# Side-chain changes in a minibinder for a YokE-like PH domain

The target is a YokE-like PH domain-containing protein from Bacillota.

Target sequence: MTFYEQMVPLLSNLLEIGETLKAPIYGTLLQKKRNYTFGYLGLSENAILVSLLQGDSKKLKGTNRIPFSSIQKTKVRKSLFPLQYILQIYLTDGDMIKFRISKKVYGFATQEENLDIFLNKMKTYT

Starting binder sequence: ESEDDRRQREAYDRFLAALEEAGKKPGMEELLEKIHPAFLRLVMDAEEDAKDNEFSPEVVERLLSKMIEAVRFLQSQ

Computed backbone of the complex, before any changes:
Amino acid sequence: MTFYEQMVPLLSNLLEIGETLKAPIYGTLLQKKRNYTFGYLGLSENAILVSLLQGDSKKLKGTNRIPFSSIQKTKVRKSLFPLQYILQIYLTDGDMIKFRISKKVYGFATQEENLDIFLNKMKTYT
Amino acid sequence: ESEDDRRQREAYDRFLAALEEAGKKPGMEELLEKIHPAFLRLVMDAEEDAKDNEFSPEVVERLLSKMIEAVRFLQSQ
């Protein structure tokens, strides 16, 4: 089973009735200094979908659904090292969620294309 | 794109190409799927250290070169 095959089912479980999954990507949740959680991100018509993995495995650790209506603003910047982006999502409740996403990853031929779609959607909330 | 940025991008592309080539050997996929996240952890740690002015782009390039050597060694087994 390819890594992409795992990604779509795990993200699709977070869809609400009438929604479709768009732009699935592999990325990293940045929490505290040196606290990194790998996972999948995707878009629906109404939300960012997040499935977090246990360690470097394909096992689900947890999920999150971030409605677009809860987003105050986003910031997208290139990381210090090339081919990677930092996405910061500022929520209306004052919380901030931070992801690091490589433009290219092993095993995900569509990562770059999907990341472009994902980041273009995020930039509409600036 | 700066010369340092271009060199780092090309080094990363060589690393990914090494993983793709090693993945042609049956039974390597699970191992290679773990090697890529390990590299990402090293890069994220390095970027955190760079905020403290303790790290340079040359260290990332050396890490990539060492990981390519490790992948080629595993491929040759």
């Amino acid at each position: 089973m390819t890594f992409y095959e795992q990604m779509v089912p795990l993200l699709s479980n977070l869809l609400e009735i009438g929604e479709t999954l768009k732009a699935p990507i592999y990325g990293t949740l940045l929490q505290k200094k040196r606290n990194y959680t790998f996972g999948y991100l995707g878009l629906s018509e109404n939300a960012i979908l997040v499935s977090l993995l246990q360690g470097d495995s394909k096992k689900l650790k947890g999920t999150n659904r971030i409605p677009f209506s809860s987003i105050q603003k986003t910031k997208v910047r290139k990381s210090l090292f090339p081919l990677q982006y930092i996405l910061q999502i500022y929520l209306t409740d004052g919380d901030m969620i931070k992801f690091r996403i490589s433009k290219k990853v092993y095993g995900f031929a569509t990562q770059e294309e999907n990341l472009d779609i994902f980041l273009n959607k995020m930039k509409t909330y600036t | 794109e700066s010369e340092d940025d271009r060199r780092q991008r090309e080094a990363y592309d060589r690393f990914l190409a090494a993983l793709e080539e090693a993945g042609k050997k049956p039974g390597m996929e699970e191992l290679l799927e773990k090697i890529h996240p390990a590299f990402l952890r090293l890069v994220m740690d390095a970027e955190e250290d760079a905020k403290d002015n303790e790290f340079s782009p040359e260290v990332v390039e050396r890490l990539l070169s060492k990981m390519i050597e490790a992948v080629r060694f595993l491929q040759s087994q």

All structures and outcomes here are computed, and none has been checked by experiment.

## 1. p.Leu16Ser + p.Lys34Gly + p.Lys51Leu

This variant ranks far lower than the starting design, the first incumbent, and cannot be placed reliably on the target. Leu16, in the binder's first helix, lies against target Lys104 and Tyr106, whereas Lys34 only grazes target Asp56 and Lys51 has no lasting contact. Serine offers less nonpolar surface and glycine may loosen the second helix, but their effects cannot be separated.

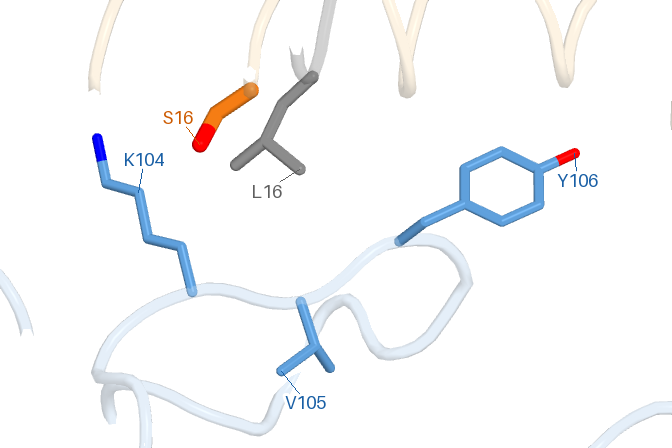
The p.Leu16Ser change, overlaid on the earlier pose, near target Lys104, Val105 and Tyr106, with the old side chain gray, the new one orange and target residues blue. These views use one predicted model apiece and draw its polar contacts as dashes; only those that persist from model to model count as bonds in the text.

## 2. p.Arg9Phe + p.Glu33Tyr + p.Glu47Leu

Predicted binding is much worse, and the binder's position becomes uncertain. In the incumbent, Arg9 touches target Leu83, while Glu33 and Glu47 in the second helix form salt bridges with target Lys58 and Arg100, respectively. Neutral replacements cannot keep these charge pairs, a plausible cause.

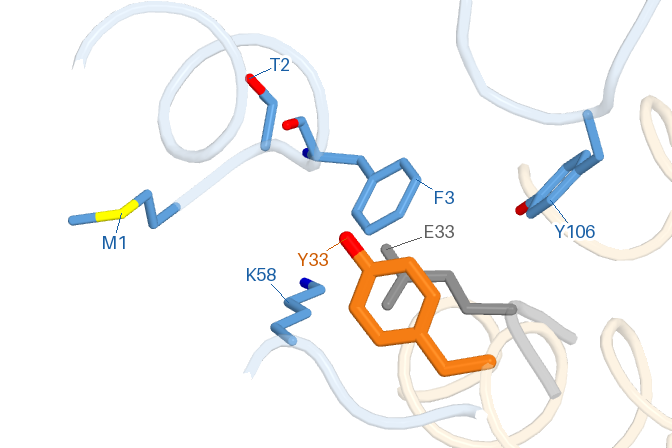
The p.Glu33Tyr change, overlaid on the earlier pose, near target Phe3, Lys58 and Tyr106.

## 3. p.Arg9Trp + p.Tyr12Ile + p.Glu20Phe

The variant comes out far behind in the prediction, with no dependable binding mode. All three sites lie in the first helix, where Arg9 meets target Leu83 and Glu20 meets target Tyr106. Tyr12 rests on target Leu83 and Lys104 and hydrogen-bonds to the latter's backbone. Isoleucine has neither ring nor hydroxyl, though the bulky new aromatics may also contribute.

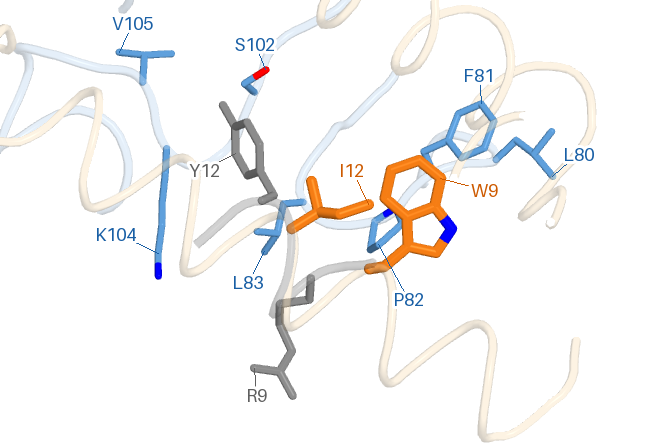
The p.Tyr12Ile and p.Arg9Trp changes, overlaid on the earlier pose, near target Pro82, Leu83 and Lys104.

## 4. p.Leu40Ala + p.Val43Gly + p.Asp52Tyr

These changes are expected to hurt greatly, and no trustworthy complex emerges. Leu40 and Val43, in the second helix, cover target Phe38 and Phe81, respectively, while loop residue Asp52 has no regular partner. Shrinking both hydrophobic side chains probably leaves the target's rings poorly buried.

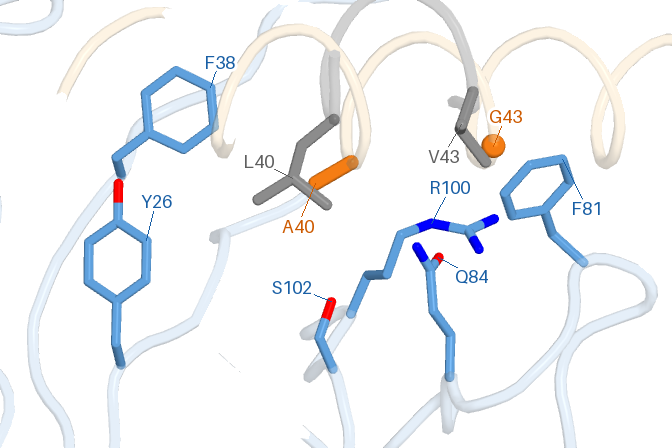
The p.Leu40Ala and p.Val43Gly changes near target Phe38 and Phe81.

## 5. p.Leu19Arg + p.Glu20Lys + p.Pro57Ala

The variant ranks far lower, and its placement is unresolved. Leu19 and Glu20 both flank target Tyr106 in the incumbent, while Pro57, in the third helix, makes no consistent contact. Long cationic side chains may fit poorly around that ring, especially with target Lys104 nearby.

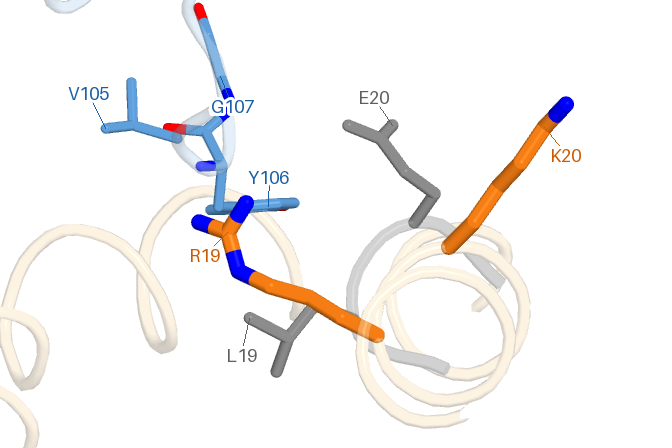
The p.Glu20Lys and p.Leu19Arg changes, overlaid on the earlier pose, near target Val105, Tyr106 and Gly107.

## 6. p.Asp13Gly

This single change is predicted to make binding much worse, leaving no reliable docked structure. Asp13 forms a salt bridge with target Lys104. Glycine removes the charge and also favors a helix less, so either the lost pairing or a floppier first helix could be responsible.

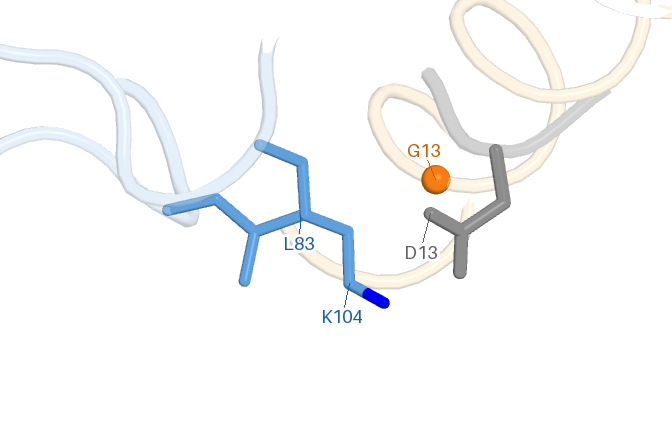
The p.Asp13Gly change near target Leu83 and Lys104.

## 7. p.Lys34His + p.Arg41Val + p.Ala50Trp

The variant comes out behind in the prediction, with an uncertain binding mode. Arg41, in the second helix, lies across target Phe38, whereas Lys34 and Ala50 merely brush target Asp56 and Leu80, respectively. Valine may lack the reach of arginine, or tryptophan may crowd the loop around position 50.

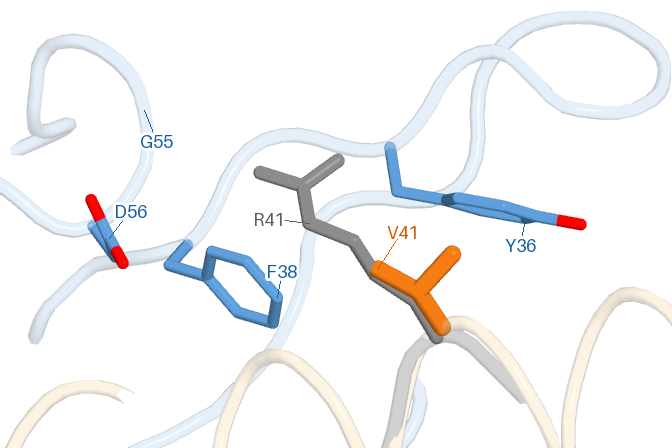
The p.Arg41Val change near target Tyr36, Phe38 and Asp56.

## 8. p.Leu19Trp + p.Leu40Ala + p.Glu47Lys

Much worse binding is predicted, and the model finds no convincing arrangement. Tryptophan enlarges the side chain beside target Tyr106, alanine shrinks the one over target Phe38, and lysine reverses the charge facing target Arg100. Repulsion is plausible, although Leu19, Leu40 and Glu47 are never changed individually.

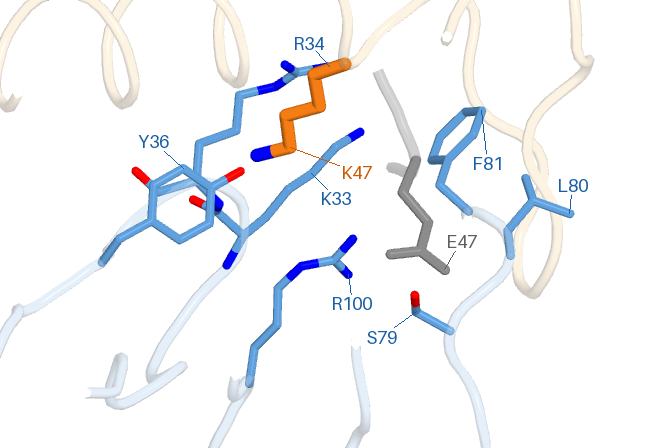
The p.Glu47Lys change, overlaid on the earlier pose, near target Ser79, Leu80 and Arg100.

## 9. p.Gln75Glu

The variant ranks about level with the incumbent and is not kept. Position 75, near the end of the third helix, has no persistent target contact with either side chain, which probably explains why the added charge matters little.

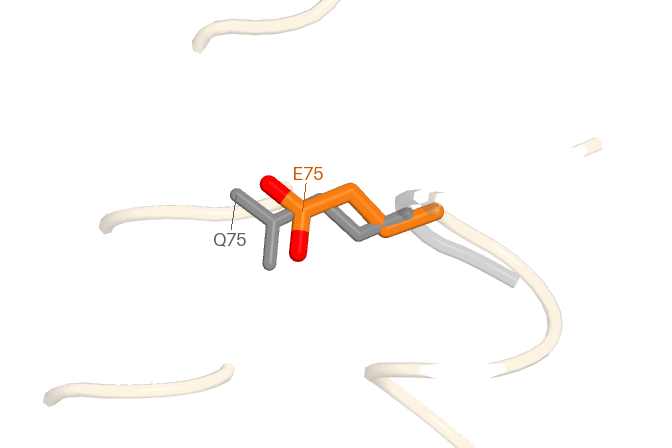
The p.Gln75Glu change, with no target residue close enough to draw.

## 10. p.Met44Gln + p.Asp45Glu + p.Glu48Lys

This set of second-helix changes ranks far lower and yields no credible placement. In the incumbent, Met44 nestles among target Thr28, Tyr36, Phe38 and Arg100, and Asp45 pairs with target Arg34 and hydrogen-bonds to target Tyr36. Glu48 skims target Lys33 and Arg34. Glutamine adds polarity, glutamate shifts the carboxylate, and lysine faces like charges, so each could be costly.

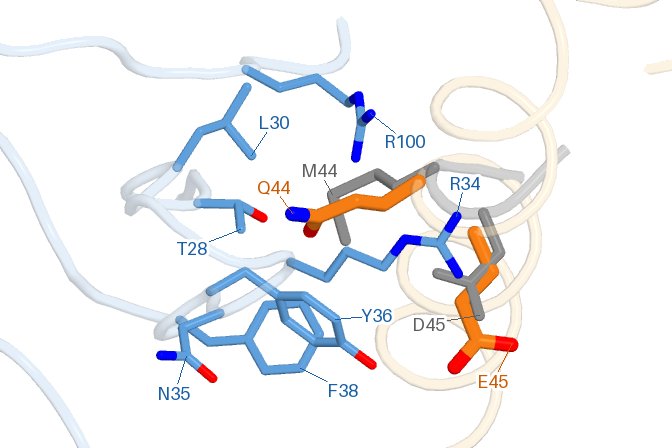
The p.Met44Gln and p.Asp45Glu changes near target Thr28, Arg34, Tyr36 and Phe38.

## 11. p.His36Phe

The variant is predicted to bind much better and becomes the incumbent. Binder position 36, in the second helix, contacts target Val105 and Tyr106 both before and after. With the partners unchanged, the gain probably reflects chemistry: phenylalanine fits against these hydrophobic groups without burying histidine's polar nitrogens.

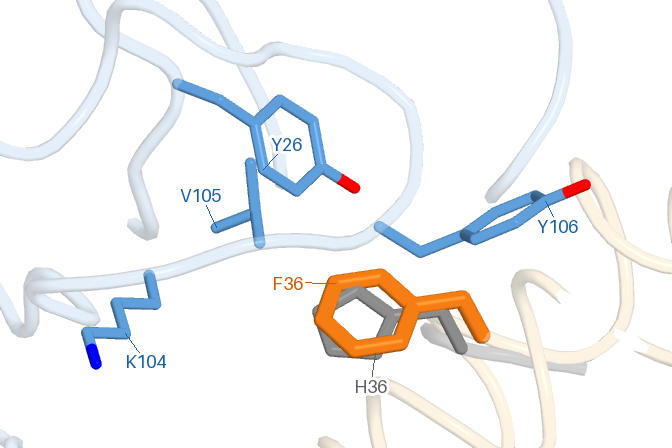
The p.His36Phe change near target Tyr26, Val105 and Tyr106.

## 12. p.Pro37Arg + p.Glu58Ala + p.Val59Ala

The variant comes out ahead in the prediction, and all three changes join Phe36 in the incumbent. Where Pro37 touches only target Phe38, arginine also reaches target Phe3 and Asp56, forming a salt bridge with the aspartate and a hydrogen bond to its backbone. Removing proline may also steady the second helix. Binder positions 58 and 59 stay clear of the target, but their share of the gain is unknown.

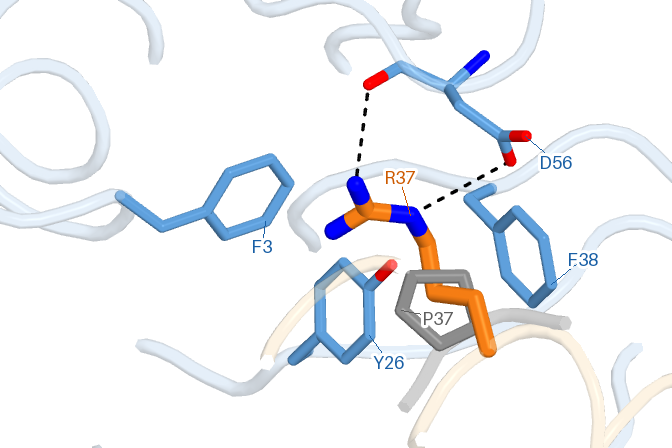
The p.Pro37Arg change near target Phe3, Phe38 and Asp56.

## 13. p.Asp13Tyr + p.Leu19Glu + p.Leu32Ile

These changes are expected to hurt binding and are dropped. Tyr13 lies against target Leu83 and Lys104 but gives up the salt bridge, and neighboring Tyr12 loses its packing with that lysine. Glu19 and Ile32 still touch target Tyr106. As with glycine at position 13, the missing charge pair may matter, although glutamate beside the target's ring could also be unfavorable.

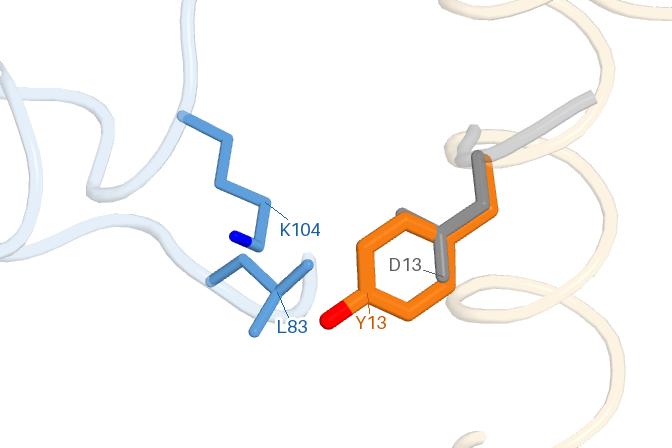
The p.Asp13Tyr change near target Leu83 and Lys104.

## 14. p.Leu32Pro

The variant ranks far lower than the incumbent. Proline still contacts target Tyr106, but binder Asp5 and Gln8 lose target Pro82 and Phe81, and Glu20 loses its hydrogen bond to the backbone of target Gly107. These distant losses suggest that proline distorts the second helix and shifts the first.

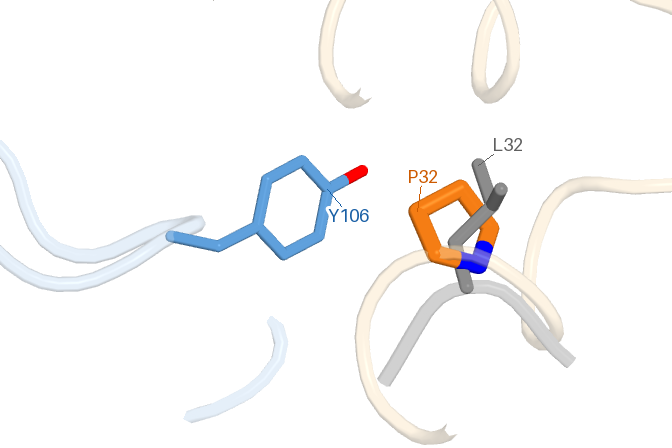
The p.Leu32Pro change beside target Tyr106.

## 15. p.Arg37Met

Predicted binding is essentially unchanged, so Arg37 stays. Methionine keeps the contacts with target Phe3, Phe38 and Asp56 without the salt bridge or hydrogen bond, while binder Asp45 gains a backbone hydrogen bond to target Tyr36. Arginine's charge therefore appears dispensable here.

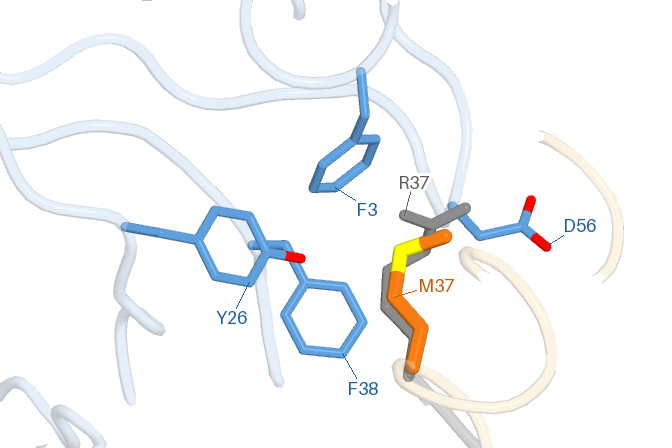
The p.Arg37Met change near target Phe3, Phe38 and Asp56.

## 16. p.Arg9Lys + p.Glu29Gln + p.Arg37Tyr

The variant draws level in the prediction, and the incumbent stands. Lys9 touches target Pro82 as well as Leu83. Gln29 turns a marginal contact into packing with target Thr2 and Tyr106, hydrogen-bonding to the latter. Tyr37 keeps target Phe3 and Phe38 but trades Asp56 for Tyr26. Binder Glu20 loses its bond to target Gly107, so gains and losses may cancel.

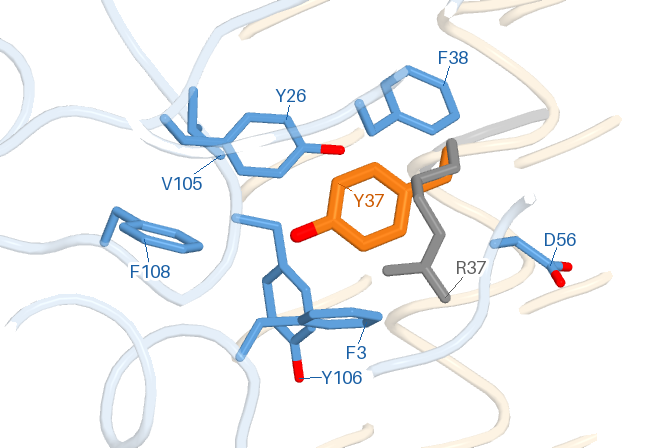
The p.Arg37Tyr change near target Phe3, Tyr26, Phe38 and Asp56.

## 17. p.Gln8Leu + p.Glu54Lys + p.Ile68Ala

The variant ranks higher, and all three changes are kept. Leu8, in the first helix, meets target Phe81 and Pro82 as glutamine does, but plausibly suits their nonpolar surface better. Loop residue Lys54 now grazes target Leu80, and Ala68 remains off the interface. Elsewhere, Arg9 gains contact with target Pro82 and Arg37 loses its salt bridge. No single change can be credited.

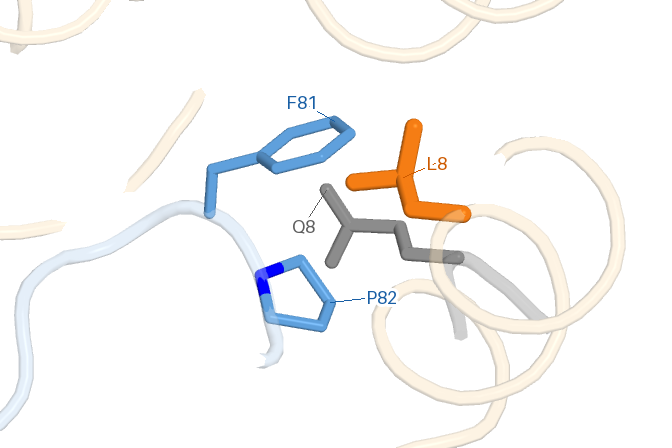
The p.Gln8Leu change near target Phe81 and Pro82.

## The resulting design and what the predictions favor

Variant 17 is the best overall, with a confidently modelled interface and much better predicted binding than the start. It carries p.Gln8Leu + p.His36Phe + p.Pro37Arg + p.Glu54Lys + p.Glu58Ala + p.Val59Ala + p.Ile68Ala.

Final binder sequence: ESEDDRRLREAYDRFLAALEEAGKKPGMEELLEKIFRAFLRLVMDAEEDAKDNKFSPAAVERLLSKMAEAVRFLQSQ

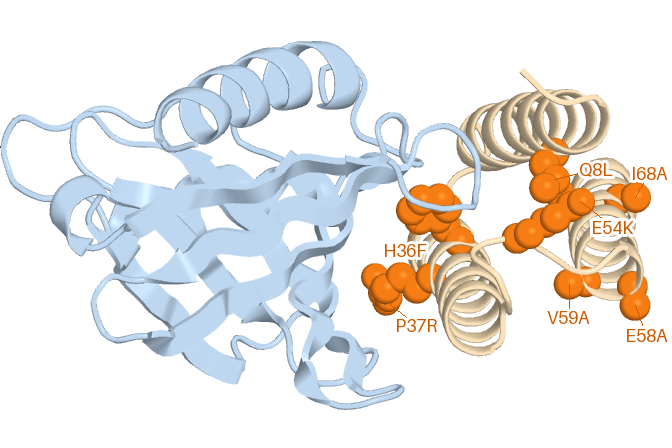
The final complex, with the target pale blue, the binder pale orange and side chains that differ from the start as orange spheres.

The predictions favor hydrophobic cover for three target patches. The loop carrying Val105 and Tyr106 takes binder Leu16, Leu19, Leu32 and Phe36, the last being the only gain traced to a single change. The Phe81–Leu83 loop takes binder Leu8, Tyr12, Phe39, Val43 and Phe55. The strand surface around Phe38 takes binder Leu40, Met44 and the long side chain of Arg41. Nearby, binder position 37 accepts arginine, methionine or tyrosine, suggesting that size counts for more than charge.

Around these patches, the models favor acidic binder residues opposite basic target ones: Asp13 with Lys104, Glu33 with Lys58, Glu47 with Arg100, and Asp45 and Asp49 with Arg34. Of these acids, only Asp13 is changed alone.

The predictions disfavor glycine at binder position 13 and proline at 32. Less directly, since the changes come in groups, they argue against shrinking the hydrophobic contacts or making them polar, placing charges at position 19, and neutralizing or reversing the acids that face the target's lysines and arginines.